Biochemist: Which surface of the target does the binder cover?

Structural biologist: The target is the ribosomal-processing cysteine protease Prp from Fusibacter, possibly just one domain of it. An antibody Fv covers a helix, the neighbouring strands and some loop residues. Structures and outcomes here are all predictions, with no measured binding behind them.

Biochemist: The target sequence is MIKVIFATARNHFSGIKVTGHAYSDEPGRDLVCAAVSTLSQTLLNAIEVVGKIPEEEMLCQVEKGYLKFSIDSKWQSDSLDLVFKTILIGIEGIERTYPEYVKHIIKEVHEDVENF

The starting Fv is VH: EVQLQQSGPELVQPGASVKISCKTSGYNYTDLFIHWVKQSHGKSLEWIGGIDGEDDDTSYKQSFKDKATLTVDKSSSTAYMELNSLTSEDSAVYYCATYNFDYWGQGTLVTVSA VL: DILLTQSPAILSVSPGERVSFSCRASQSIVIFLHWFQQRINGSPRLLIEYAKYLKSGIPSRFSGSGSGTDFTLTINSVESEDIADYYCQQQFSEPRTFGSGTKLEIK

Structure prediction before any mutation:
């Protein structure tokens, strides 16, 4: 099961975490895994471009089967919320088609935007 | 076929604790994720929180963070919610539900006697 | 917390009539609104997810519409088995919240 967590803080999106799938070569690559990876990479790229966020402010951690990204509250905006919402709609579409392979969670973060 | 079977009704005194079980069967996803929902008599549904059985990750509505504790026993496919320091305001029916709310338990009535 | 306001509190209609249930969110929840039915002494039952997608096994007389803040559940020809309470729920933001419900009566 691929788990996609969208984090929110102060009524804005603050991050995404994706676990439970390989970002490396694995035997019999899953179409669902590729679709989620495409959407999550698109999200990161769009946040950087649309948000004009310096690379050093992109708090990103990538490992095999794990992607985590968060932004400082000073970068939160309605424009970035639109980007997050667009990707969330895409994830929801994959989940509706393949409910046994993907789930998503929206989690509110109160104190540390990286703690999710 | 997915089924969620909850433990039976509880009649308890104020200040006590109660632990409600939610046994799942036919849930073919590798990860057990369970939401808990409160329904007071004649009132709407209130989300308490949820737990991911894969990594024990929990989320709570802030008002329940000191009231409820969610756990999962993976070996028995059973989720638990413990409610502490019970008052009459905690008298309600409590439901468990799957991560997409497709399947619900039958509900557990908790009555806190004066 | 996102407040969901359902109106009216009670709908009383005759069999075969079309009925609509309103749910309004205190802020945009995009399409992340879900509709539930709860019959007397029953558990909630998911009818519509993501504003408009009818769950498998739900009769086609049920439909949903809306986005943003204003959402509608419609039963195009009410049947006696539809006597229940109807709730909207948002899954856009934690905590997940439910509306106060609309009771459907057949008369």
């Amino acid at each position: 099961m691929i788990k996609v967590i969208f984090a929110t803080a102060r009524n804005h999106f603050s991050g995404i975490k994706v676990t439970g799938h390989a970002y490396s070569d694995e035997p019999g690559r899953d179409l669902v895994c590729a679709a989620v990876s495409t959407l999550s990479q698109t999200l990161l790229n769009a946040i950087e471009v649309v948000g004009k966020i310096p690379e050093e402010e992109m708090l990103c951690q990538v490992e095999k089967g794990y992607l985590k990204f968060s932004i400082d509250s000073k970068w939160q905006s309605d424009s970035l919320d639109l980007v997050f919402k667009t990707i969330l709609i895409g994830i929801e579409g994959i989940e509706r088609t393949y409910p046994e392979y993907v789930k998503h969670i929206i989690k509110e973060v109160h104190e540390d935007v990286e703690n999710f | 076929e997915v089924q969620l079977q909850q433990s039976g009704p509880e009649l308890v005194q104020p200040g006590a604790s109660v632990k409600i079980s939610c046994k799942t069967s036919g849930y073919n996803y590798t990860d057990l994720f369970i939401h808990w929902v409160k329904q007071s008599h004649g009132k709407s549904l209130e989300w308490i929180g949820g737990i991911d059985g894969e990594d024990d990750d929990t989320s709570y509505k802030q008002s329940f963070k000191d009231k409820a504790t969610l756990t999962v026993d993976k070996s028995s496919s059973t989720a638990y919610m413990e409610l502490n320091s019970l008052t009459s305001e905690d008298s309600a029916v409590y439901y468990c539900a799957t991560y997409n709310f497709d399947y619900w338990g039958q509900g557990t009535l908790v009555t806190v006697s004066a | 917390d996102i407040l969901l306001t359902q109106s009216p509190a009670i709908l009383s209609v005759s069999p075969g009539e079309r009925v609509s249930f309103s749910c309004r969110a205190s802020q945009s929840i995009v399409i992340f609104l879900h509709w539930f039915q709860q019959r007397i002494n029953g558990s909630p039952r998911l009818l519509i997810e993501y504003a408009k997608y009818l769950k498998s096994g739900i009769p086609s007389r049920f439909s949903g519409s809306g986005s943003g803040t204003d959402f509608t559940l419609t039963i195009n020809s009410v049947e006696s088995e539809d006597i229940a309470d109807y709730y909207c729920q948002q899954q856009f933001s934690e905590p997940r919240t439910f509306g106060s419900g609309t009771k459907l009566e057949i008369k």

Numbering runs sequentially along each chain. Residues labelled heavy or light are the antibody's, and the rest are the target's. The parent is the best design so far.

True or false: heavy D55W with light F92V changes predicted binding very little.

Structural biologist: False; it deteriorates greatly, and the candidate has no reliable pose. In the parent, heavy D55 forms a salt bridge with K3, and light F92 rests against F13 and K85. Tryptophan removes the charge and valine shortens the hydrophobic reach, so either could be responsible.

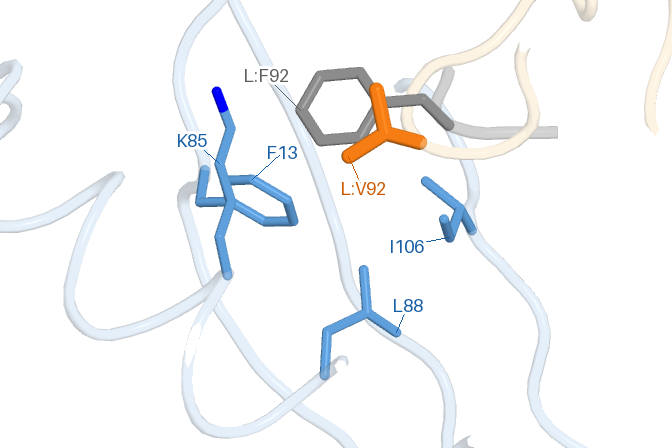
Light F92V is shown near F13, K85, L88 and I106, with the old side chain gray, the new one orange and target residues blue. Throughout, dashed lines are the polar contacts of just the one model drawn; the discussion ignores those that don't recur across predictions.

Biochemist: Does the candidate with heavy D52E, heavy D55E and light Y53F lose predicted affinity?

Structural biologist: Yes, a great deal, and its placement is uncertain. In the parent, both aspartates pair with K3, heavy D52 also pairs with K103, and light Y53 lies against R96. Longer acids may fit the lysines poorly, though the missing tyrosine hydroxyl could matter too.

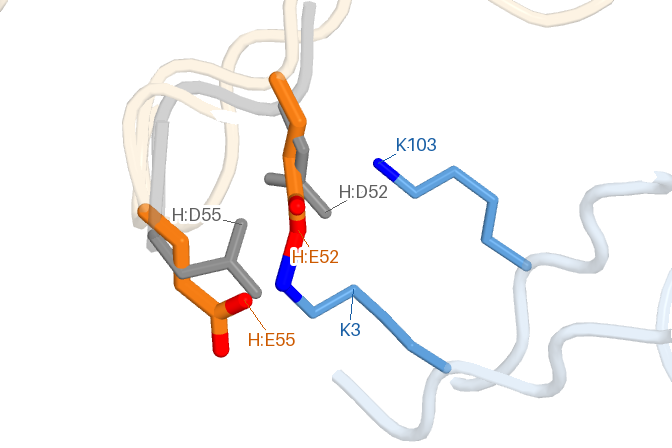
Heavy D52E and D55E are shown with K3 and K103.

Biochemist: Is predicted binding worse or better with heavy N28T, heavy D31S and light Q91R?

Structural biologist: Neither; it is about the same, so the parent stays. Heavy 31 goes from resting on M1 to grazing M1 and K103. Heavy 28 has no lasting contact either way, and light 91 only brushes I106. These positions seem peripheral.

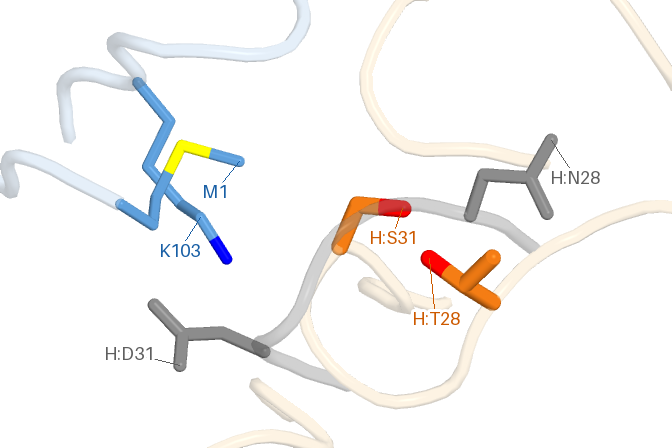
Heavy D31S and N28T are shown with M1 and K103.

Biochemist: True or false: light E94A leaves predicted binding nearly unchanged.

Structural biologist: False; it falls sharply, with no dependable pose. Light E94 lies along I106, K107 and E108 and hydrogen bonds to the E108 backbone. Alanine has neither that reach nor a polar tip, which suggests the glutamate anchors the loop to this strand.

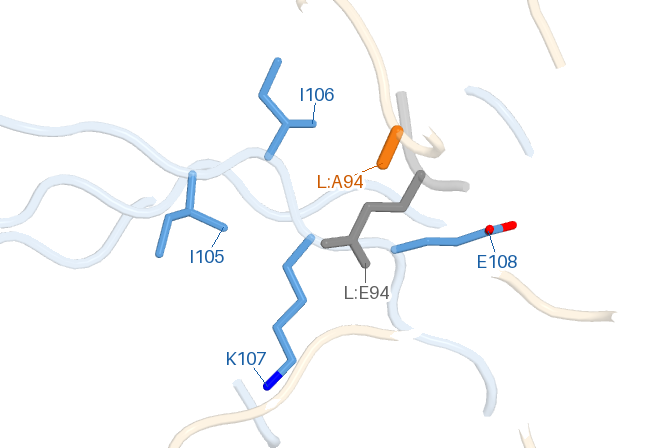
Light E94A is shown beside I105, I106, K107 and E108.

Biochemist: Do heavy F33M, heavy D57T and light V30F cost predicted affinity?

Structural biologist: Yes, affinity is lost, and the pose is doubtful. In the parent, heavy F33 covers I105, heavy D57 bridges K3 and K107, and light V30 fits against K85 and I89. Losing a ring, losing a charge and adding bulk are all plausible causes.

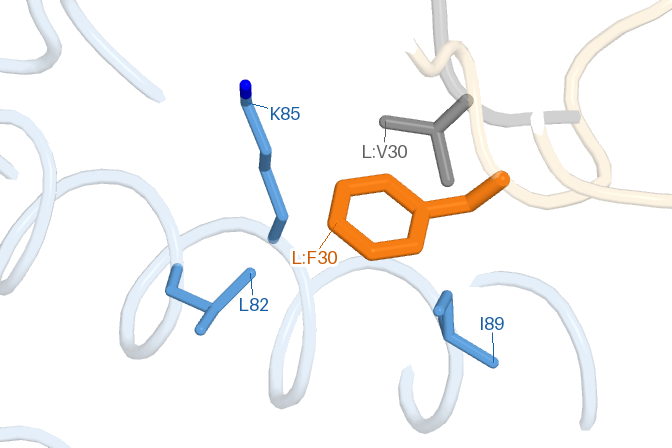
Light V30F is shown with L82, K85 and I89.

Biochemist: Is modelled binding worse or better with light Y50S?

Structural biologist: Better, and this becomes the parent. The tyrosine lies against E92 and R96, whereas serine hydrogen bonds to E92. Light Y53 gains a hydrogen bond to R96, and light E49 settles against R96, although close to the like-charged E92. A small hydroxyl apparently suits this charged stretch of helix and leaves its neighbours room.

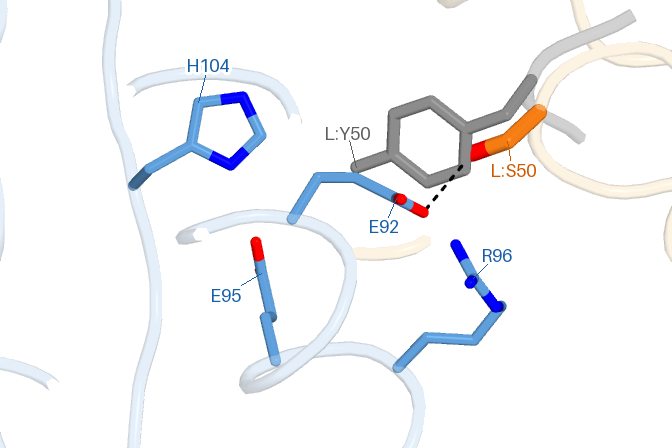
Light Y50S is shown with E92, E95, R96 and H104.

Biochemist: True or false: heavy D31N, heavy Y99H and light F92W together change predicted binding very little.

Structural biologist: True, and the parent stays. Heavy N31 adds a hydrogen bond to the E100 backbone, and light W92 spreads beyond F13 and L88 to K85 and I106. However, heavy H99 trades the tyrosine's bonds to E95 and the H104 backbone for one to the P99 backbone, and light Y53 loses its bond to R96. Gains and losses may cancel.

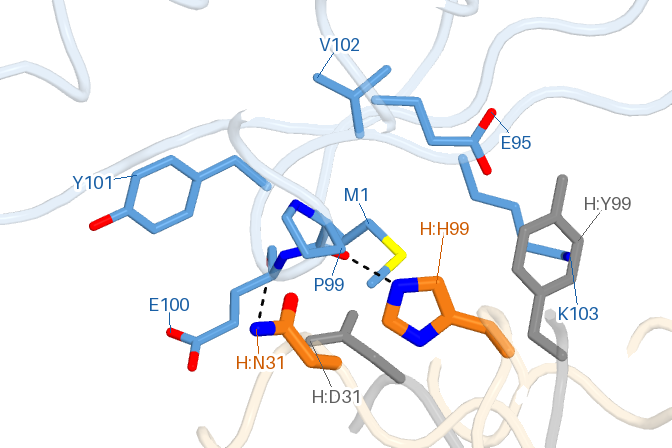
Heavy Y99H and D31N are shown with M1, E95 and P99 through K103.

Biochemist: Does the candidate with heavy D52G, light V30F and light F92M lose predicted affinity?

Structural biologist: Yes, and the pose shifts. Glycine gives up the salt bridges to K3 and K103, and light M92 touches K85 instead of F13 and L88. Heavy D55 also loses K3, and heavy Y99 loses its H104 backbone bond. Light F30 reaches L82 and light E49 pairs with R96, but these additions apparently cannot compensate.

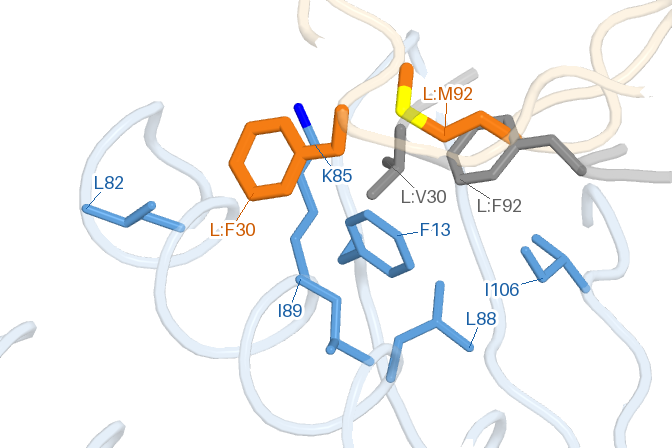
Light V30F and F92M are shown with F13, L82, K85, L88, I89 and I106.

Biochemist: Is predicted binding worse or better with heavy D31S, heavy S59Q and light E49K?

Structural biologist: Better, so all three enter the parent. Heavy 31 exchanges contact with M1 for a hydrogen bond to K103. Heavy S59 only skims K107, while the longer glutamine hydrogen bonds to the I106 backbone. Light 49, in the framework, replaces an acid near E92 with a lysine that pairs with E95. Each looks helpful, but none is isolated, and heavy D31S also appears in an earlier neutral candidate.

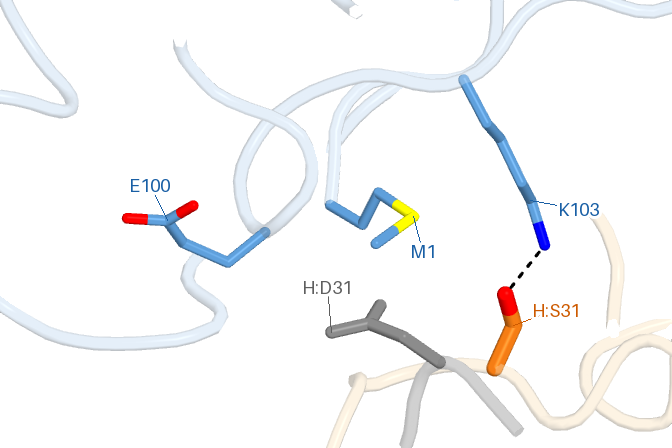
Heavy D31S is shown with M1, E100 and K103.

Biochemist: True or false: heavy D52E on its own hardly alters predicted binding.

Structural biologist: False; binding deteriorates. Glutamate keeps the salt bridges to K3 and K103, but also presses against K3, and heavy D57 loses its bridge to that lysine. The extra methylene probably disturbs an arrangement in which several acids share K3, so length matters as well as charge.

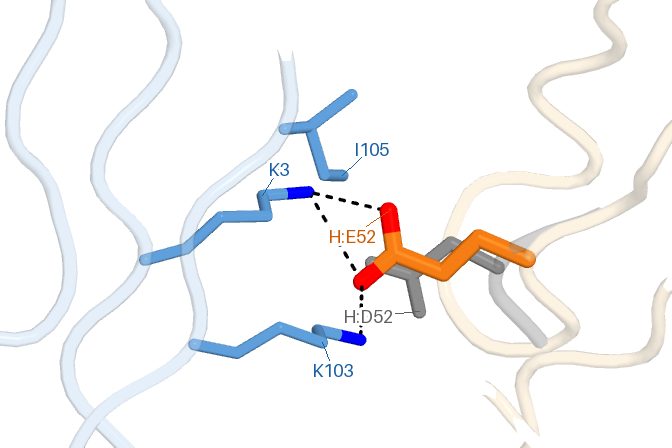
Heavy D52E is shown with K3, K103 and I105.

Biochemist: Do heavy T30N and heavy E54R lower predicted affinity?

Structural biologist: Yes, greatly. Heavy 30 remains marginal, grazing P99 and K103 as well as M1. Heavy E54 has no stable contact, but arginine there brings positive charge close to K3 and K103. Repulsion is the likely explanation, though the mutations are not separated.

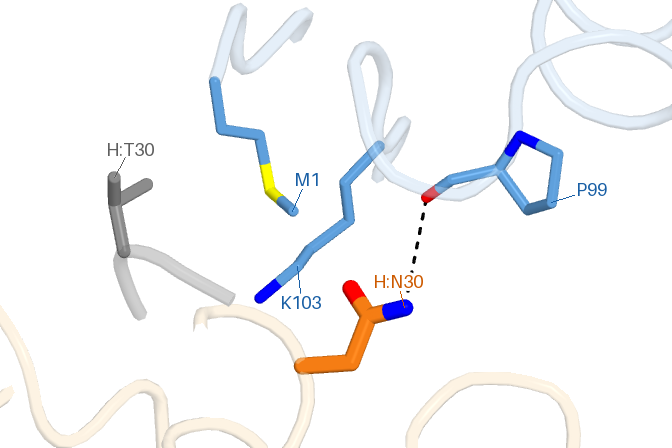
Heavy T30N is shown with M1, P99 and K103, the old binder laid onto the new pose.

Biochemist: Is modelled binding worse or better with heavy E54D and light F32L?

Structural biologist: Worse. Heavy D54 merely brushes K103, and light L32 keeps the phenylalanine's contacts with L88 and E92. Elsewhere, heavy Q59 loses its I106 backbone bond and light V30 loses K85. Leucine may support the interface less well than a flat ring, but the aspartate could contribute.

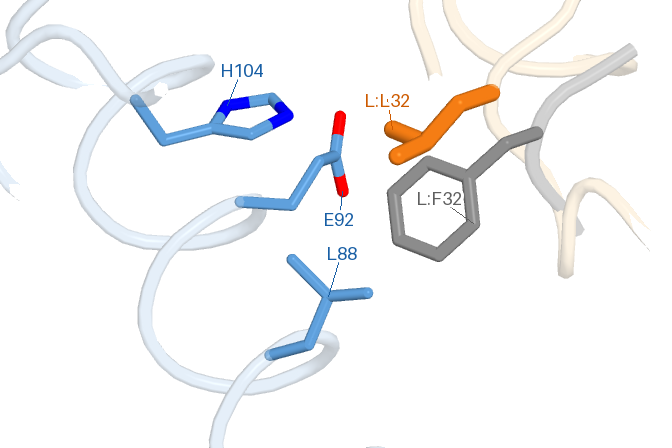
Light F32L is shown with L88, E92 and H104.

Biochemist: True or false: heavy T30N with light P95V has little effect on predicted binding.

Structural biologist: False; binding improves greatly, and both join the parent. The contacts do not explain it. Heavy 30 grazes M1 before and after, light 95 has no persistent contact either way, and heavy Y99 even loses some packing against H104. Replacing proline might relax the loop carrying light E94, but that is conjecture.

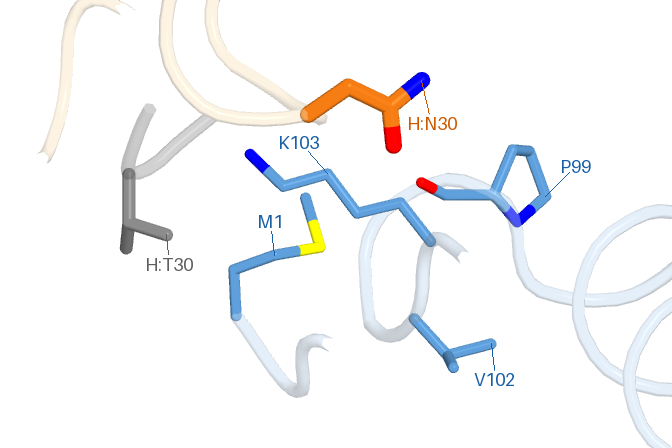
Heavy T30N is shown with M1, P99, V102 and K103, the old binder laid onto the new pose.

Biochemist: Does the candidate with heavy Y29F, heavy F33L and light V30I lose predicted affinity?

Structural biologist: Yes, affinity is lost. Without its hydroxyl, heavy 29 no longer holds against E100, and heavy L33 contacts K103 instead of I105. Light I30 keeps the valine's contacts with K85 and I89, so the heavy mutations seem the likelier causes.

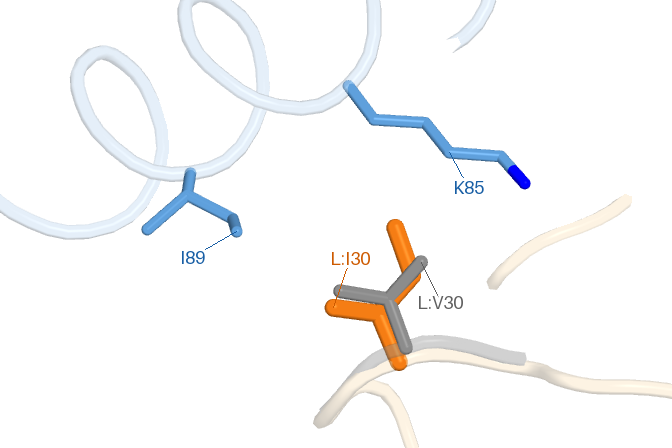
Light V30I is shown with K85 and I89.

Biochemist: Is predicted binding worse or better with heavy Q59R and light I31N?

Structural biologist: Much worse. Heavy 59 gives up its I106 backbone bond and puts a positive charge against K107. Heavy F33 loses I105, heavy D57 loses K3, and heavy Y99 loses a hydrogen bond to H104. Light 31 just shifts a faint contact from E92 to I89, so I suspect repulsion from the arginine.

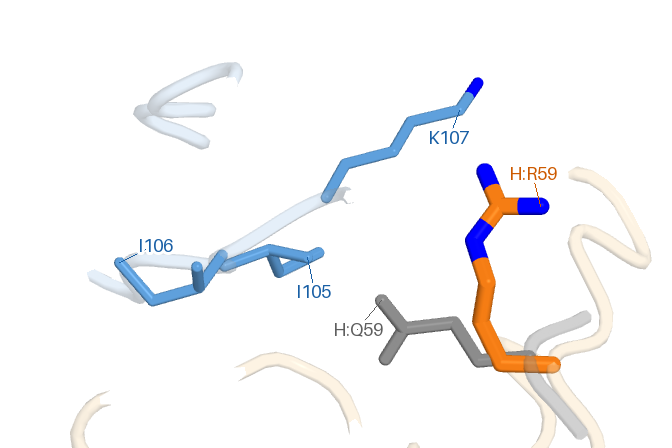
Heavy Q59R is shown with I105, I106 and K107.

Biochemist: True or false: heavy Y29S, light F32V and light S50Y leave predicted binding much as it is.

Structural biologist: False; it deteriorates severely. Heavy S29 no longer reaches E100, while light V32 loses L88 and scarcely meets E92. Light Y50 again lies against E92 and R96, in place of the serine's hydrogen bond. That reverses an earlier gain, although all three may contribute.

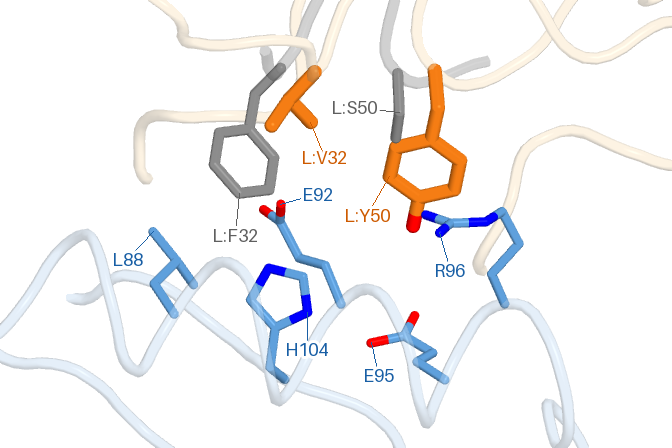
Light S50Y and F32V are shown with L88, E92, E95, R96 and H104.

Biochemist: Does light F32V alone lose predicted affinity?

Structural biologist: Yes, though less than the preceding combination. Phenylalanine spans L88 and E92, whereas valine makes no sustained contact. It is presumably too short to reach the helix, so being hydrophobic is not enough here.

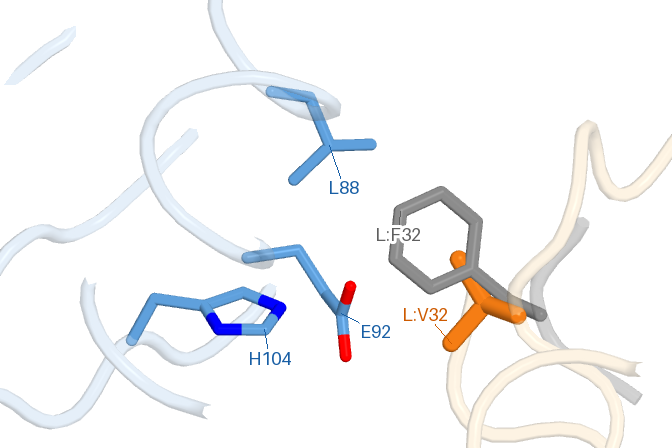
Light F32V is shown with L88, E92 and H104.

Biochemist: Is predicted binding worse or better with heavy F33R?

Structural biologist: Far worse. The ring's contact with I105 disappears, and arginine finds no stable partner. Heavy D57 loses K3, heavy Q59 loses the I106 backbone, and heavy Y99 loses a hydrogen bond to H104, despite some new light-chain contacts. A positive side chain probably suits neither the hydrophobic I105 nor the lysines around it.

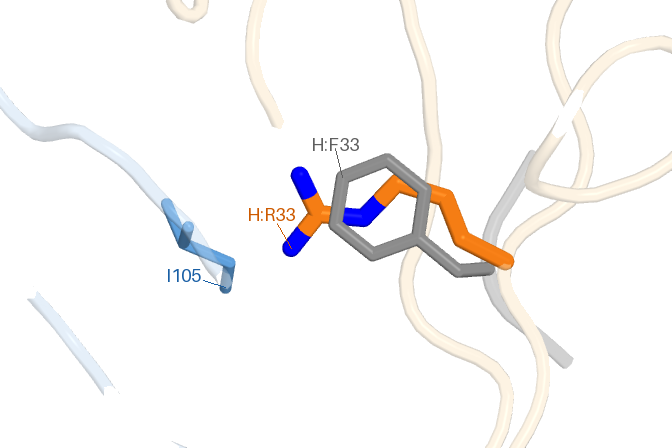
Heavy F33R is shown with I105.

Biochemist: Which design comes out best overall?

Structural biologist: The one carrying heavy T30N, D31S and S59Q with light E49K, Y50S and P95V. It is predicted to bind far better than the start, with a confidently modelled interface.

Its sequence is VH: EVQLQQSGPELVQPGASVKISCKTSGYNYNSLFIHWVKQSHGKSLEWIGGIDGEDDDTQYKQSFKDKATLTVDKSSSTAYMELNSLTSEDSAVYYCATYNFDYWGQGTLVTVSA VL: DILLTQSPAILSVSPGERVSFSCRASQSIVIFLHWFQQRINGSPRLLIKSAKYLKSGIPSRFSGSGSGTDFTLTINSVESEDIADYYCQQQFSEVRTFGSGTKLEIK

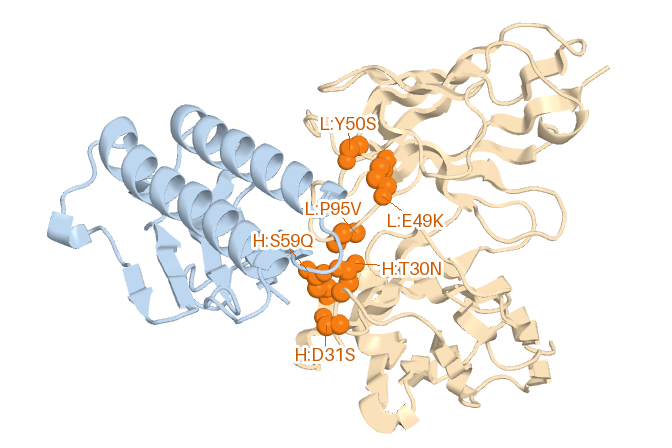
The final complex is shown with the target pale blue, the binder pale orange and side chains that differ from the start as orange spheres.

Biochemist: What does this target want from a binder?

Structural biologist: The predictions favor acids facing K3, K103 and K107, supplied by heavy D52, D55 and D57, with the shorter aspartate preferred at heavy 52. They favor phenylalanine at heavy 33 over I105 and at light 32 against L88 and E92. Light E94, bonded to the E108 backbone, appears essential to the pose.

Along the helix, they favor a small hydrogen-bonding residue at light 50, with light Y53 meeting R96. Support comes from heavy Y99 at E95 and H104, heavy Y29 at E100, light V30 at K85 and I89, and a large aromatic at light 92 against F13 and L88. Heavy S31, heavy Q59 and light K49 are favored as a group, although the lysine ends up against R96 rather than paired with E95. Heavy N30 and light V95 are favored as a pair, for reasons the contacts leave open.

The predictions argue against arginine near the target's lysines, at heavy 33 and probably heavy 54 and 59. They also argue against shrinking light 32 or 94 and restoring tyrosine at light 50.